# A nanobody against the helical face of an LXG protein

The surface covered by this nanobody was formed mainly by two helical stretches of its target, an LXG domain-containing protein from Bacillota. It mixed small and aromatic hydrophobic side chains with polar and charged ones. All structures and outcomes here are computational predictions; none was measured.

Target sequence: MATDLVGNETLQKFIALLSDLNHECANAFASGKIEIFHEMNRTIREMYDIQHVGTEEAYTAIEDDAQTIYKNFNAIVAMLKSNENGSFDKATNEAVKKFLQNIFDADLRILAAYGLV

Starting nanobody: QVQLQESGGGLEQAGDSLRLSCAASGLTSIKDAMGWFRQAPGKEREFVAYILVKIGITYYTNSVKGRFTISRDNAKNTVYLQMNSLKPEDTAVYYCARSDRGLLSAGDDEDQYWGQGTQVTVSS

A model of the two together, with the target as the first chain:
């Protein structure tokens, strides 16, 4: 899987987006700032655009973890829409942290599957 | 049992540098994360810097990017915060934090360990 990176610009971009998402996830968990979730949204959209049409083993082998990322981020988006005018209450914040944890773990599993961690 | 021991705080003038240290044990997992938070008087504790210790992924709050560097010494199980170009706004108690789940927050998460804090004071 690591040797499949050479000459594959689309896969290289996907891996860079995974790294960006990892940083954004850590930042969102640590700071809770709304702008980080907007950055995550852009990163995840680009990841989805690449992964969901990919037929190469690099994308299909990690499909379950990719779906974990997308589903958990969709849950966060739903909570952001429900709370646009204020901060999250404690229960909502705990749920968002759980979703962020799931995204972080799935991201690391994909990187591990690629031999990068 | 994980113990965090901070050191290196002090009184500095604006523009000076200071290095904080945090000794920890048992940093063996790819999900071991360490970081620094700070709390100025009358303010909430805020995130400063993060490192995923074995992997080396780092992240910083915007106000310290380019001035502060988090790093580790694997041989000593110690994480450092190098603080350059200090500003009076950096005045705070700095707390070391650790998680074995890979993510850190300012809150009261049961999976997260805190040091006792070290004072950094920056005068103009």
């Amino acid at each position: 899987m690591a040797t499949d990176l050479v000459g594959n610009e689309t896969l290289q971009k996907f891996i860079a987006l995974l790294s960006d998402l990892n940083h954004e996830c850590a930042n969102a968990f640590a700071s809770g700032k709304i702008e980080i979730f907007h950055e995550m949204n852009r990163t995840i959209r680009e990841m989805y655009d690449i992964q969901h049409v990919g037929t190469e083993e690099a994308y299909t082998a990690i499909e379950d973890d990719a779906q974990t990322i997308y589903k958990n981020f969709n849950a966060i988006v739903a909570m952001l829409k429900s709370n646009e005018n204020g901060s999250f209450d404690k229960a909502t914040n705990e749920a968002v942290k759980k979703f962020l944890q799931n995204i972080f773990d799935a991201d690391l599993r994909i990187l591990a599957a690629y031999g990068l961690v | 049992q994980v113990q965090l021991q901070e050191s290196g705080g002090g009184l500095e003038q604006a523009g000076d540098s200071l290095r904080l240290s945090c000794a920890a044990s048992g940093l063996t997992s790819i999900k071991d994360a360490m970081g620094w938070f700070r709390q100025a008087p009358g303010k909430e504790r805020e995130f400063v810097a993060y490192i995923l210790v074995k992997i080396g992924i780092t992240y910083y709050t915007n106000s310290v990017k380019g001035r502060f560097t988090i790093s580790r010494d694997n041989a000593k199980n110690t994480v450092y915060l190098q603080m350059n170009s200090l500003k009076p706004e950096d005045t705070a108690v700095y707390y070391c934090a650790r998680s074995d789940r890979g993510l850190l927050s300012a809150g009261d998460d049961e999976d997260q360990y805190w040091g006792q804090g070290t004072q950094v004071t920056v005068s103009s």

Residues are numbered sequentially along each chain, without an antibody numbering scheme. One target stretch ran from Asn22 to Ser31 and the other from Lys97 to Leu108, with Val117 in a nearby loop. The binder met them with all three CDR loops and framework residue Phe47. Each design was built from, and compared with, the best so far, called the working design.

## 1. p.Tyr59Lys

The p.Tyr59Lys variant was predicted to bind far less tightly than the starting design. In CDR2, Tyr59 had rested against target Asn27. Lysine kept that contact and reached target His23, while binder Lys31 picked up target Leu108. The contacts alone did not explain the loss, though a positive charge without a partner may have been costly.

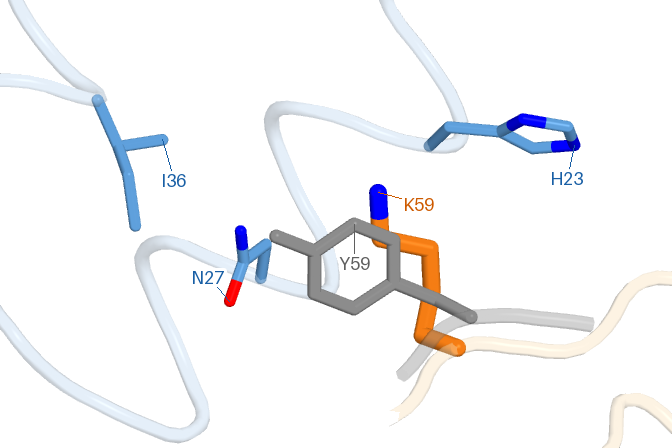
The p.Tyr59Lys swap near target His23 and Asn27, with the old side chain gray, the new one orange and target residues blue. Throughout, dashed lines are the polar contacts of just the one model drawn; the text counts only contacts that most of the models share.

## 2. p.Gly102Leu/p.Leu103Ala

Under p.Gly102Leu/p.Leu103Ala, predicted affinity fell steeply. In CDR3, Gly102 had grazed target Phe104, while Leu103 nestled among target Ala26, Phe29, Gln101 and Phe104. The variant could not be placed reliably. Added bulk at 102 or lost hydrophobic surface at 103 could each have been responsible.

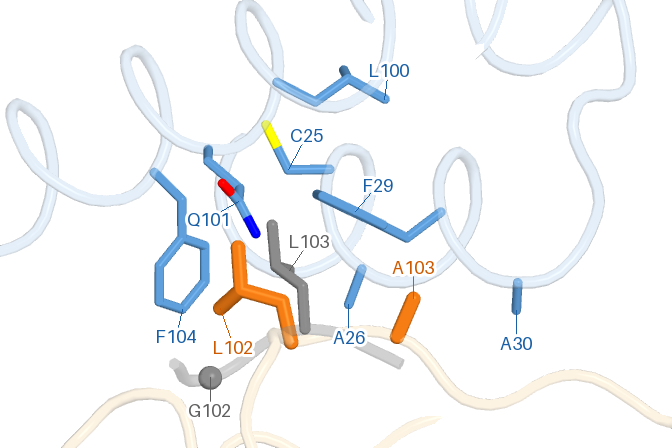
The p.Gly102Leu/p.Leu103Ala swaps beside target Ala26, Phe29, Gln101 and Phe104.

## 3. p.Lys31Arg/p.Tyr50Asp

With p.Lys31Arg/p.Tyr50Asp, the modelled association deteriorated sharply. Lys31 in CDR1 had formed a salt bridge with target Asp105, and Tyr50 in CDR2 had covered target Ala26. No dependable binding geometry emerged. Arginine preserves the charge, so an aspartate facing a methyl group was the likelier culprit, but the swaps were not separated.

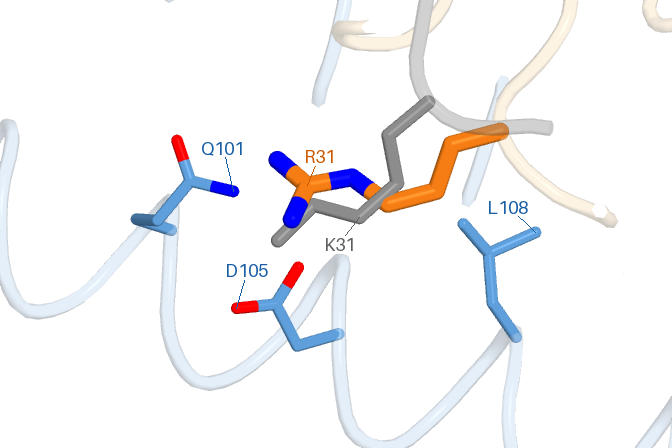
The p.Lys31Arg swap near target Gln101, Asp105 and Leu108.

## 4. p.Leu52Ile/p.Leu104Lys

The pair p.Leu52Ile/p.Leu104Lys was likely a major setback for predicted binding. Leu52 in CDR2 had leaned on target Phe104, and binder Leu104 in CDR3 had made a backbone-to-backbone hydrogen bond with target Ala30. The variant's position on the target was uncertain. Altered branching at 52 or the new charge at 104 may have disturbed the fit.

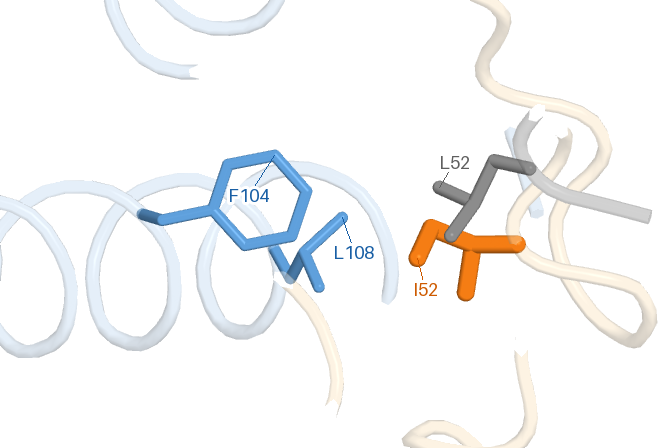
The p.Leu52Ile swap beside target Phe104 and Leu108.

## 5. p.Ile55Val

The p.Ile55Val swap left the nanobody about as good a binder in the prediction. Like isoleucine, valine at this CDR2 position touched target Val117, and binder Ile30 gained a contact with target Leu108. The missing carbon apparently mattered little. The working design kept Ile55.

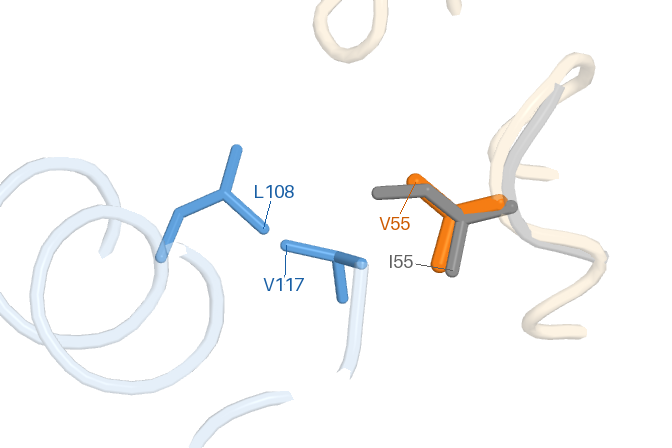
The p.Ile55Val swap near target Leu108 and Val117.

## 6. p.Leu103Gln

As far as predicted binding went, p.Leu103Gln was highly detrimental. Glutamine still met target Phe29 and Phe104 but lost leucine's contacts with Ala26 and Gln101. This position bridged the two helices, and a polar amide was probably a poor substitute for hydrocarbon between aromatic rings.

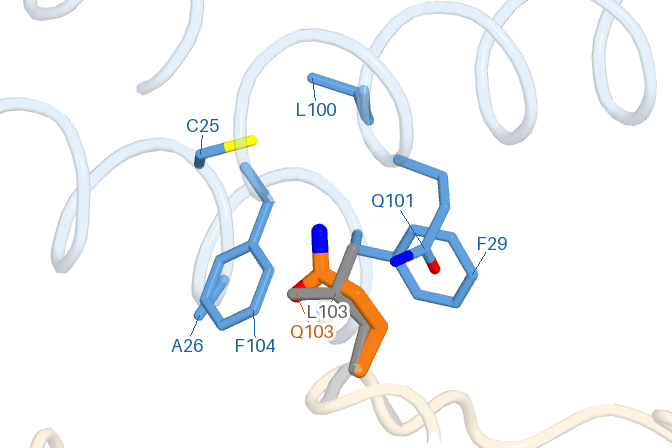
The p.Leu103Gln swap among target Ala26, Phe29, Gln101 and Phe104.

## 7. p.Ser105Ile

The complex with the p.Ser105Ile variant was computed to be much weaker. Ser105 in CDR3 had lain against target Phe29 and hydrogen-bonded to target Lys97. Isoleucine retained the ring contact but lost the bond, suggesting that extra hydrophobic surface could not replace a small polar group here.

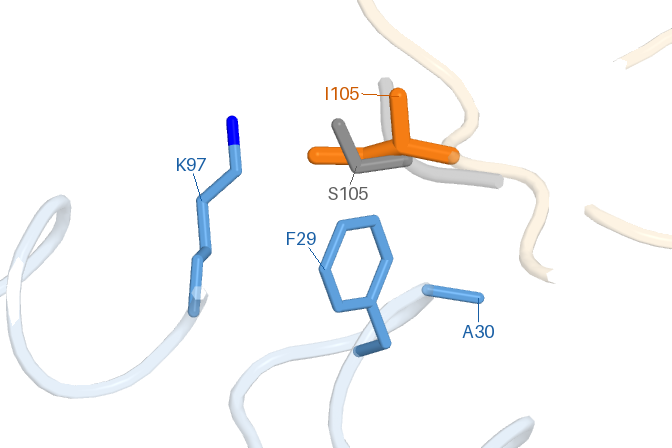
The p.Ser105Ile swap near target Phe29 and Lys97.

## 8. p.Ile55Leu

Under p.Ile55Leu, predicted affinity hardly moved. Leucine maintained the contact with target Val117, as valine had. This loop contact seemed indifferent to the exact shape of an aliphatic partner, and Ile55 again stayed.

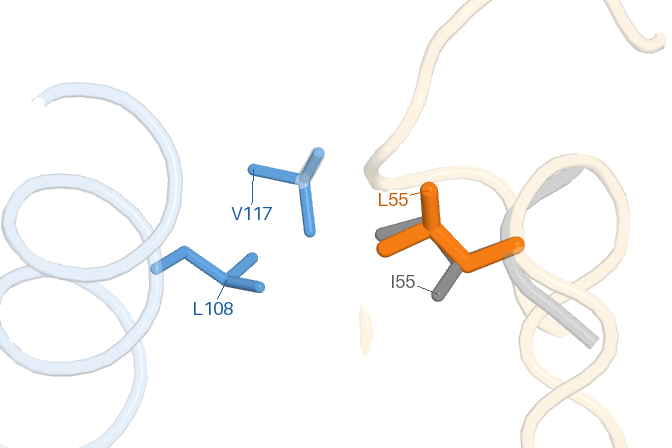
The p.Ile55Leu swap near target Leu108 and Val117.

## 9. p.Ser105Arg

With p.Ser105Arg, the predicted association worsened greatly. Arginine touched target Phe29 and Lys97 and reached Glu94 for a salt bridge, but it lost serine's hydrogen bond and put positive charge beside Lys97. Those costs apparently outweighed the new ion pair. Both larger replacements had now given up the same bond.

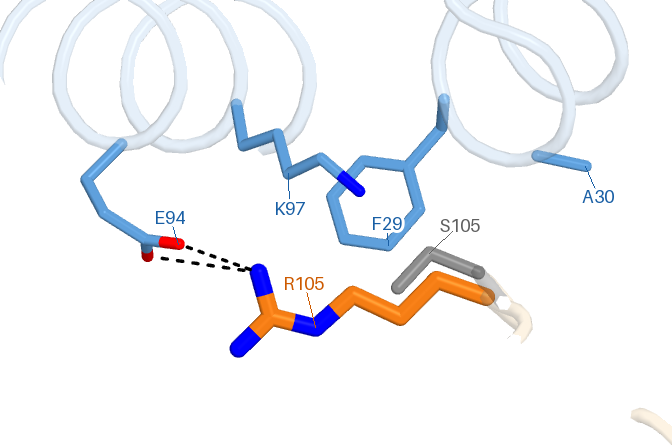
The p.Ser105Arg swap near target Phe29, Glu94 and Lys97.

## 10. p.Tyr59Gln

The p.Tyr59Gln swap was a predicted improvement. Glutamine kept the contact with target Asn27 and added a hydrogen bond to the backbone of target His23, while binder Ile57 gained target Asn22. A neutral amide seemed to suit this polar patch better than either tyrosine's ring or lysine's charge. This became the working design.

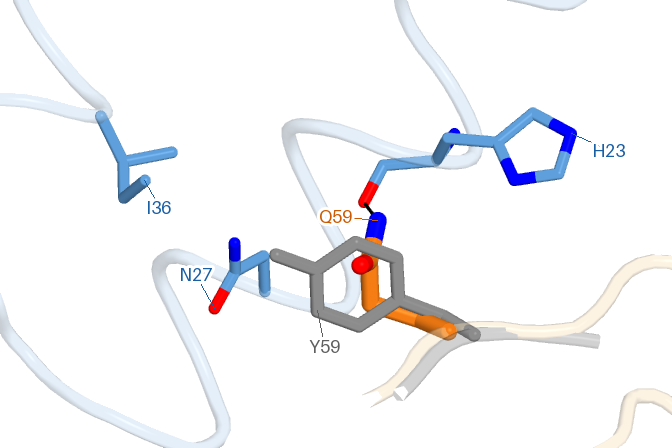
The p.Tyr59Gln swap beside target His23 and Asn27.

## 11. p.Gly102Val

The p.Gly102Val swap left a far weaker predicted binder. Glycine had only brushed target Phe104, yet with valine the complex could not be modelled with confidence. Because this swap stood alone, it showed that a residue with little contact can still matter. The loop may need glycine's small size or its backbone freedom.

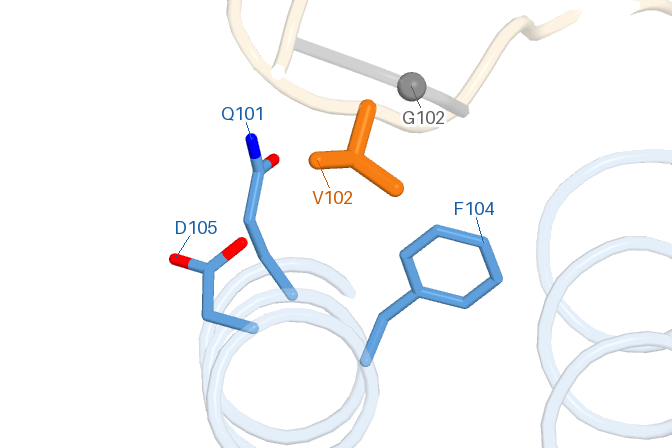
The p.Gly102Val swap near target Gln101, Phe104 and Asp105.

## 12. p.Ile57Pro/p.Leu103Val

For predicted binding, p.Ile57Pro/p.Leu103Val was severely detrimental. Proline in CDR2 kept target His23 but lost Asn22, and the hydrogen bond from binder Gln59 disappeared. Val103 retained target Phe29 and Phe104 but, like glutamine before it, missed Ala26 and Gln101.

New contacts from binder Ile30 and Lys31 to target Leu108, and from binder Phe47 to target Ser31, did not compensate. A distorted CDR2, an underfilled site at 103, or both could have explained the result.

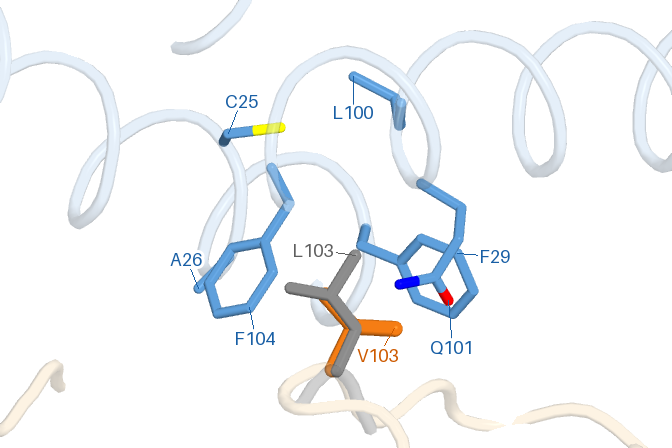
The p.Leu103Val swap among target Ala26, Phe29, Gln101 and Phe104.

## 13. p.Lys31Leu/p.Asp109Phe

The p.Lys31Leu/p.Asp109Phe variant was expected to bind much less tightly than the working design. Lys31 had paired with target Asp105. Asp109 in CDR3 only skimmed target Phe29 in the working design, although it had paired with target Lys97 at the start. The variant had no trustworthy placement. Removing either charge may have hurt, and their effects could not be distinguished.

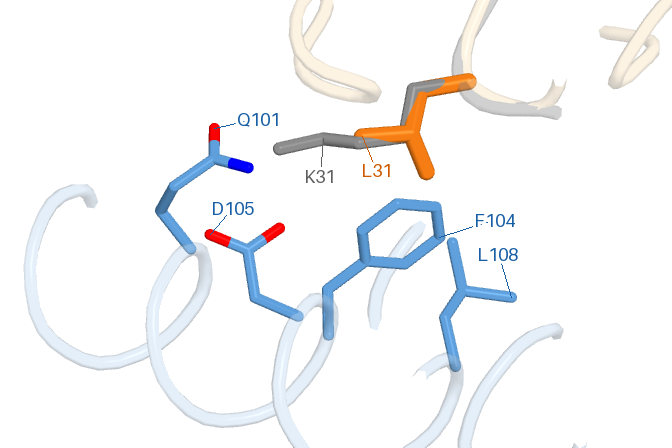
The p.Lys31Leu swap near target Asp105 and Leu108, with the variant laid onto the earlier design's pose.

## 14. p.Thr58Gln/p.Leu104Val

Under p.Thr58Gln/p.Leu104Val, computed affinity rose. Gln58 in CDR2 made only glancing contact with target His23, as threonine had, and Val104 preserved the backbone hydrogen bond with target Ala30. Binder Phe47 gained target Ser31. These small differences did not clearly explain the gain, and neither swap could be credited alone. Both joined Gln59 in the working design.

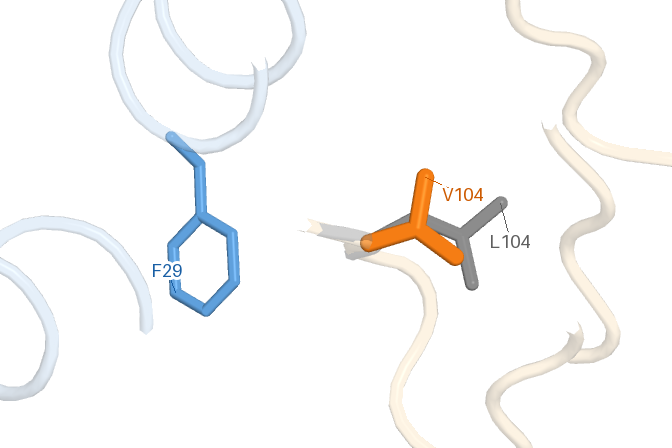
The p.Leu104Val swap near target Phe29.

## 15. p.Gln59Tyr

With p.Gln59Tyr, the modelled association weakened. The restored tyrosine touched and hydrogen-bonded to target Asn27, but the bond to the His23 backbone was gone. So were the contacts of binder Phe47 with target Ser31 and binder Ile57 with target Asn22. Glutamine was thus preferred in a second background, perhaps because its particular bond seated the neighbouring residues better.

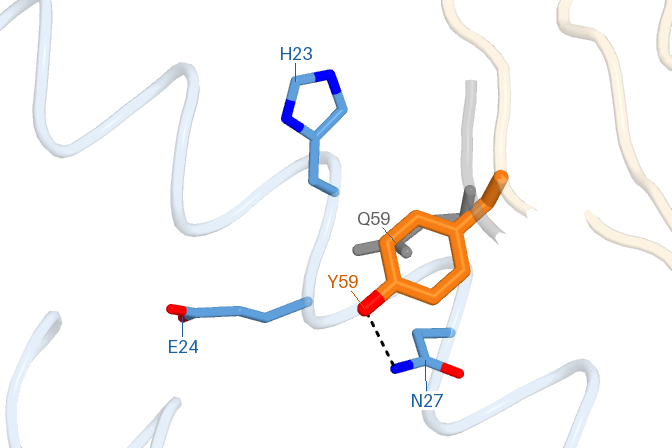
The p.Gln59Tyr swap near target His23, Glu24 and Asn27.

## 16. p.Tyr50Phe/p.Gly102Lys

The pair p.Tyr50Phe/p.Gly102Lys was likely a large setback for predicted binding. Tyr50 had sat over target Ala26 and Gly102 just within reach of target Phe104; the variant gave no convincing complex. Phenylalanine removes only a hydroxyl, so the earlier valine result made the loss of glycine the stronger suspect, without clearing Phe50.

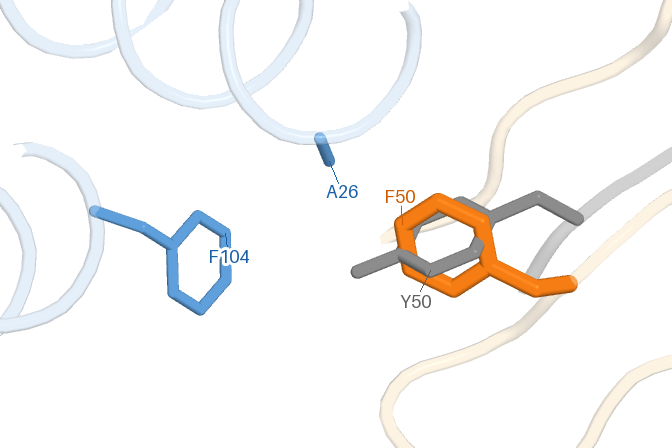
The p.Tyr50Phe swap near target Ala26 and Phe104.

## 17. p.Ile55Phe/p.Val104Glu

The p.Ile55Phe/p.Val104Glu swaps left a much weaker binder in the prediction. Ile55 had contacted target Val117, and Val104 had bonded to the backbone of target Ala30. The new arrangement was too uncertain to read. A ring may have been too bulky at 55, or a charge unwelcome at 104, which would also fit the earlier lysine variant.

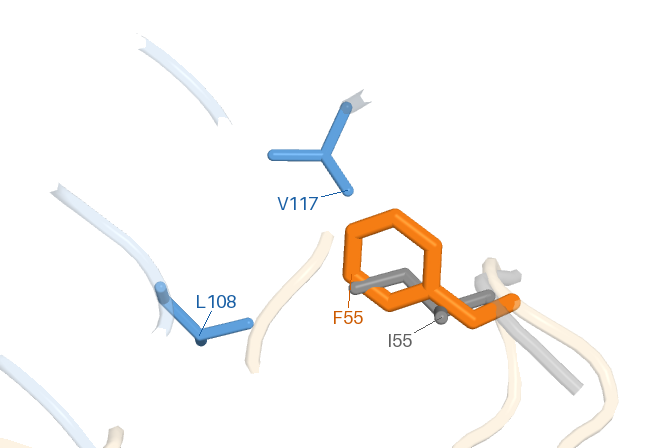
The p.Ile55Phe swap near target Leu108 and Val117, with the variant laid onto the earlier design's pose.

## The overall best design

Design 14 was the best, carrying p.Thr58Gln/p.Tyr59Gln/p.Leu104Val. It was predicted to bind far better than the start, with a confidently modelled interface.

Final sequence: QVQLQESGGGLEQAGDSLRLSCAASGLTSIKDAMGWFRQAPGKEREFVAYILVKIGIQQYTNSVKGRFTISRDNAKNTVYLQMNSLKPEDTAVYYCARSDRGLVSAGDDEDQYWGQGTQVTVSS

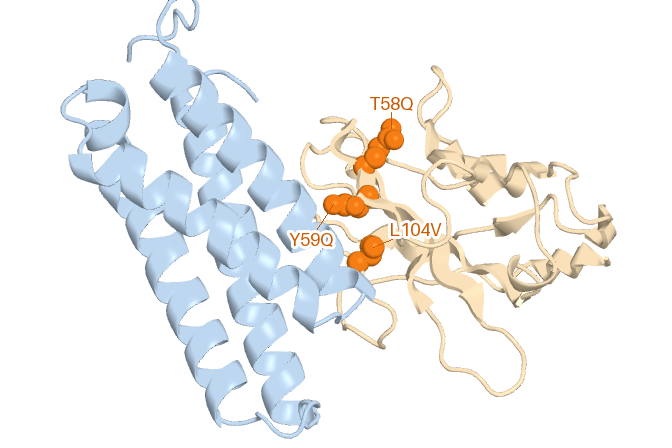
The whole final complex, with the target pale blue, the binder pale orange and the side chains changed by p.Thr58Gln/p.Tyr59Gln/p.Leu104Val as orange spheres.

## What this target wants from a binder

The predictions favored a hydrophobic centre with well-placed polar groups around it. In CDR3, they favored leucine at 103, spanning target Ala26, Phe29, Gln101 and Phe104, with glycine at 102 and a small serine at 105 bonding to target Lys97. Binder Arg101 made a backbone hydrogen bond with target Gln101 and Val104 another with Ala30, although Arg101 was never varied.

In CDR2, they favored glutamine at 59, bonding to the target's His23 backbone. Position 55 accepted isoleucine, valine or leucine against target Val117, while Gln58 and Val104 were supported only as a pair. The best design also kept binder Phe47, Tyr50, Leu52 and Ile57 against the helices, and salt bridges from Lys31 to target Asp105 and Asp109 to target Lys97. None of those residues was tested alone.

The predictions argued against a side chain at 102, a polar residue at 103, bulk in place of Ser105 and lysine at 59. With less certainty, because these came in pairs, they also argued against a smaller residue at 103, proline at 57 and charge at 50 or 104.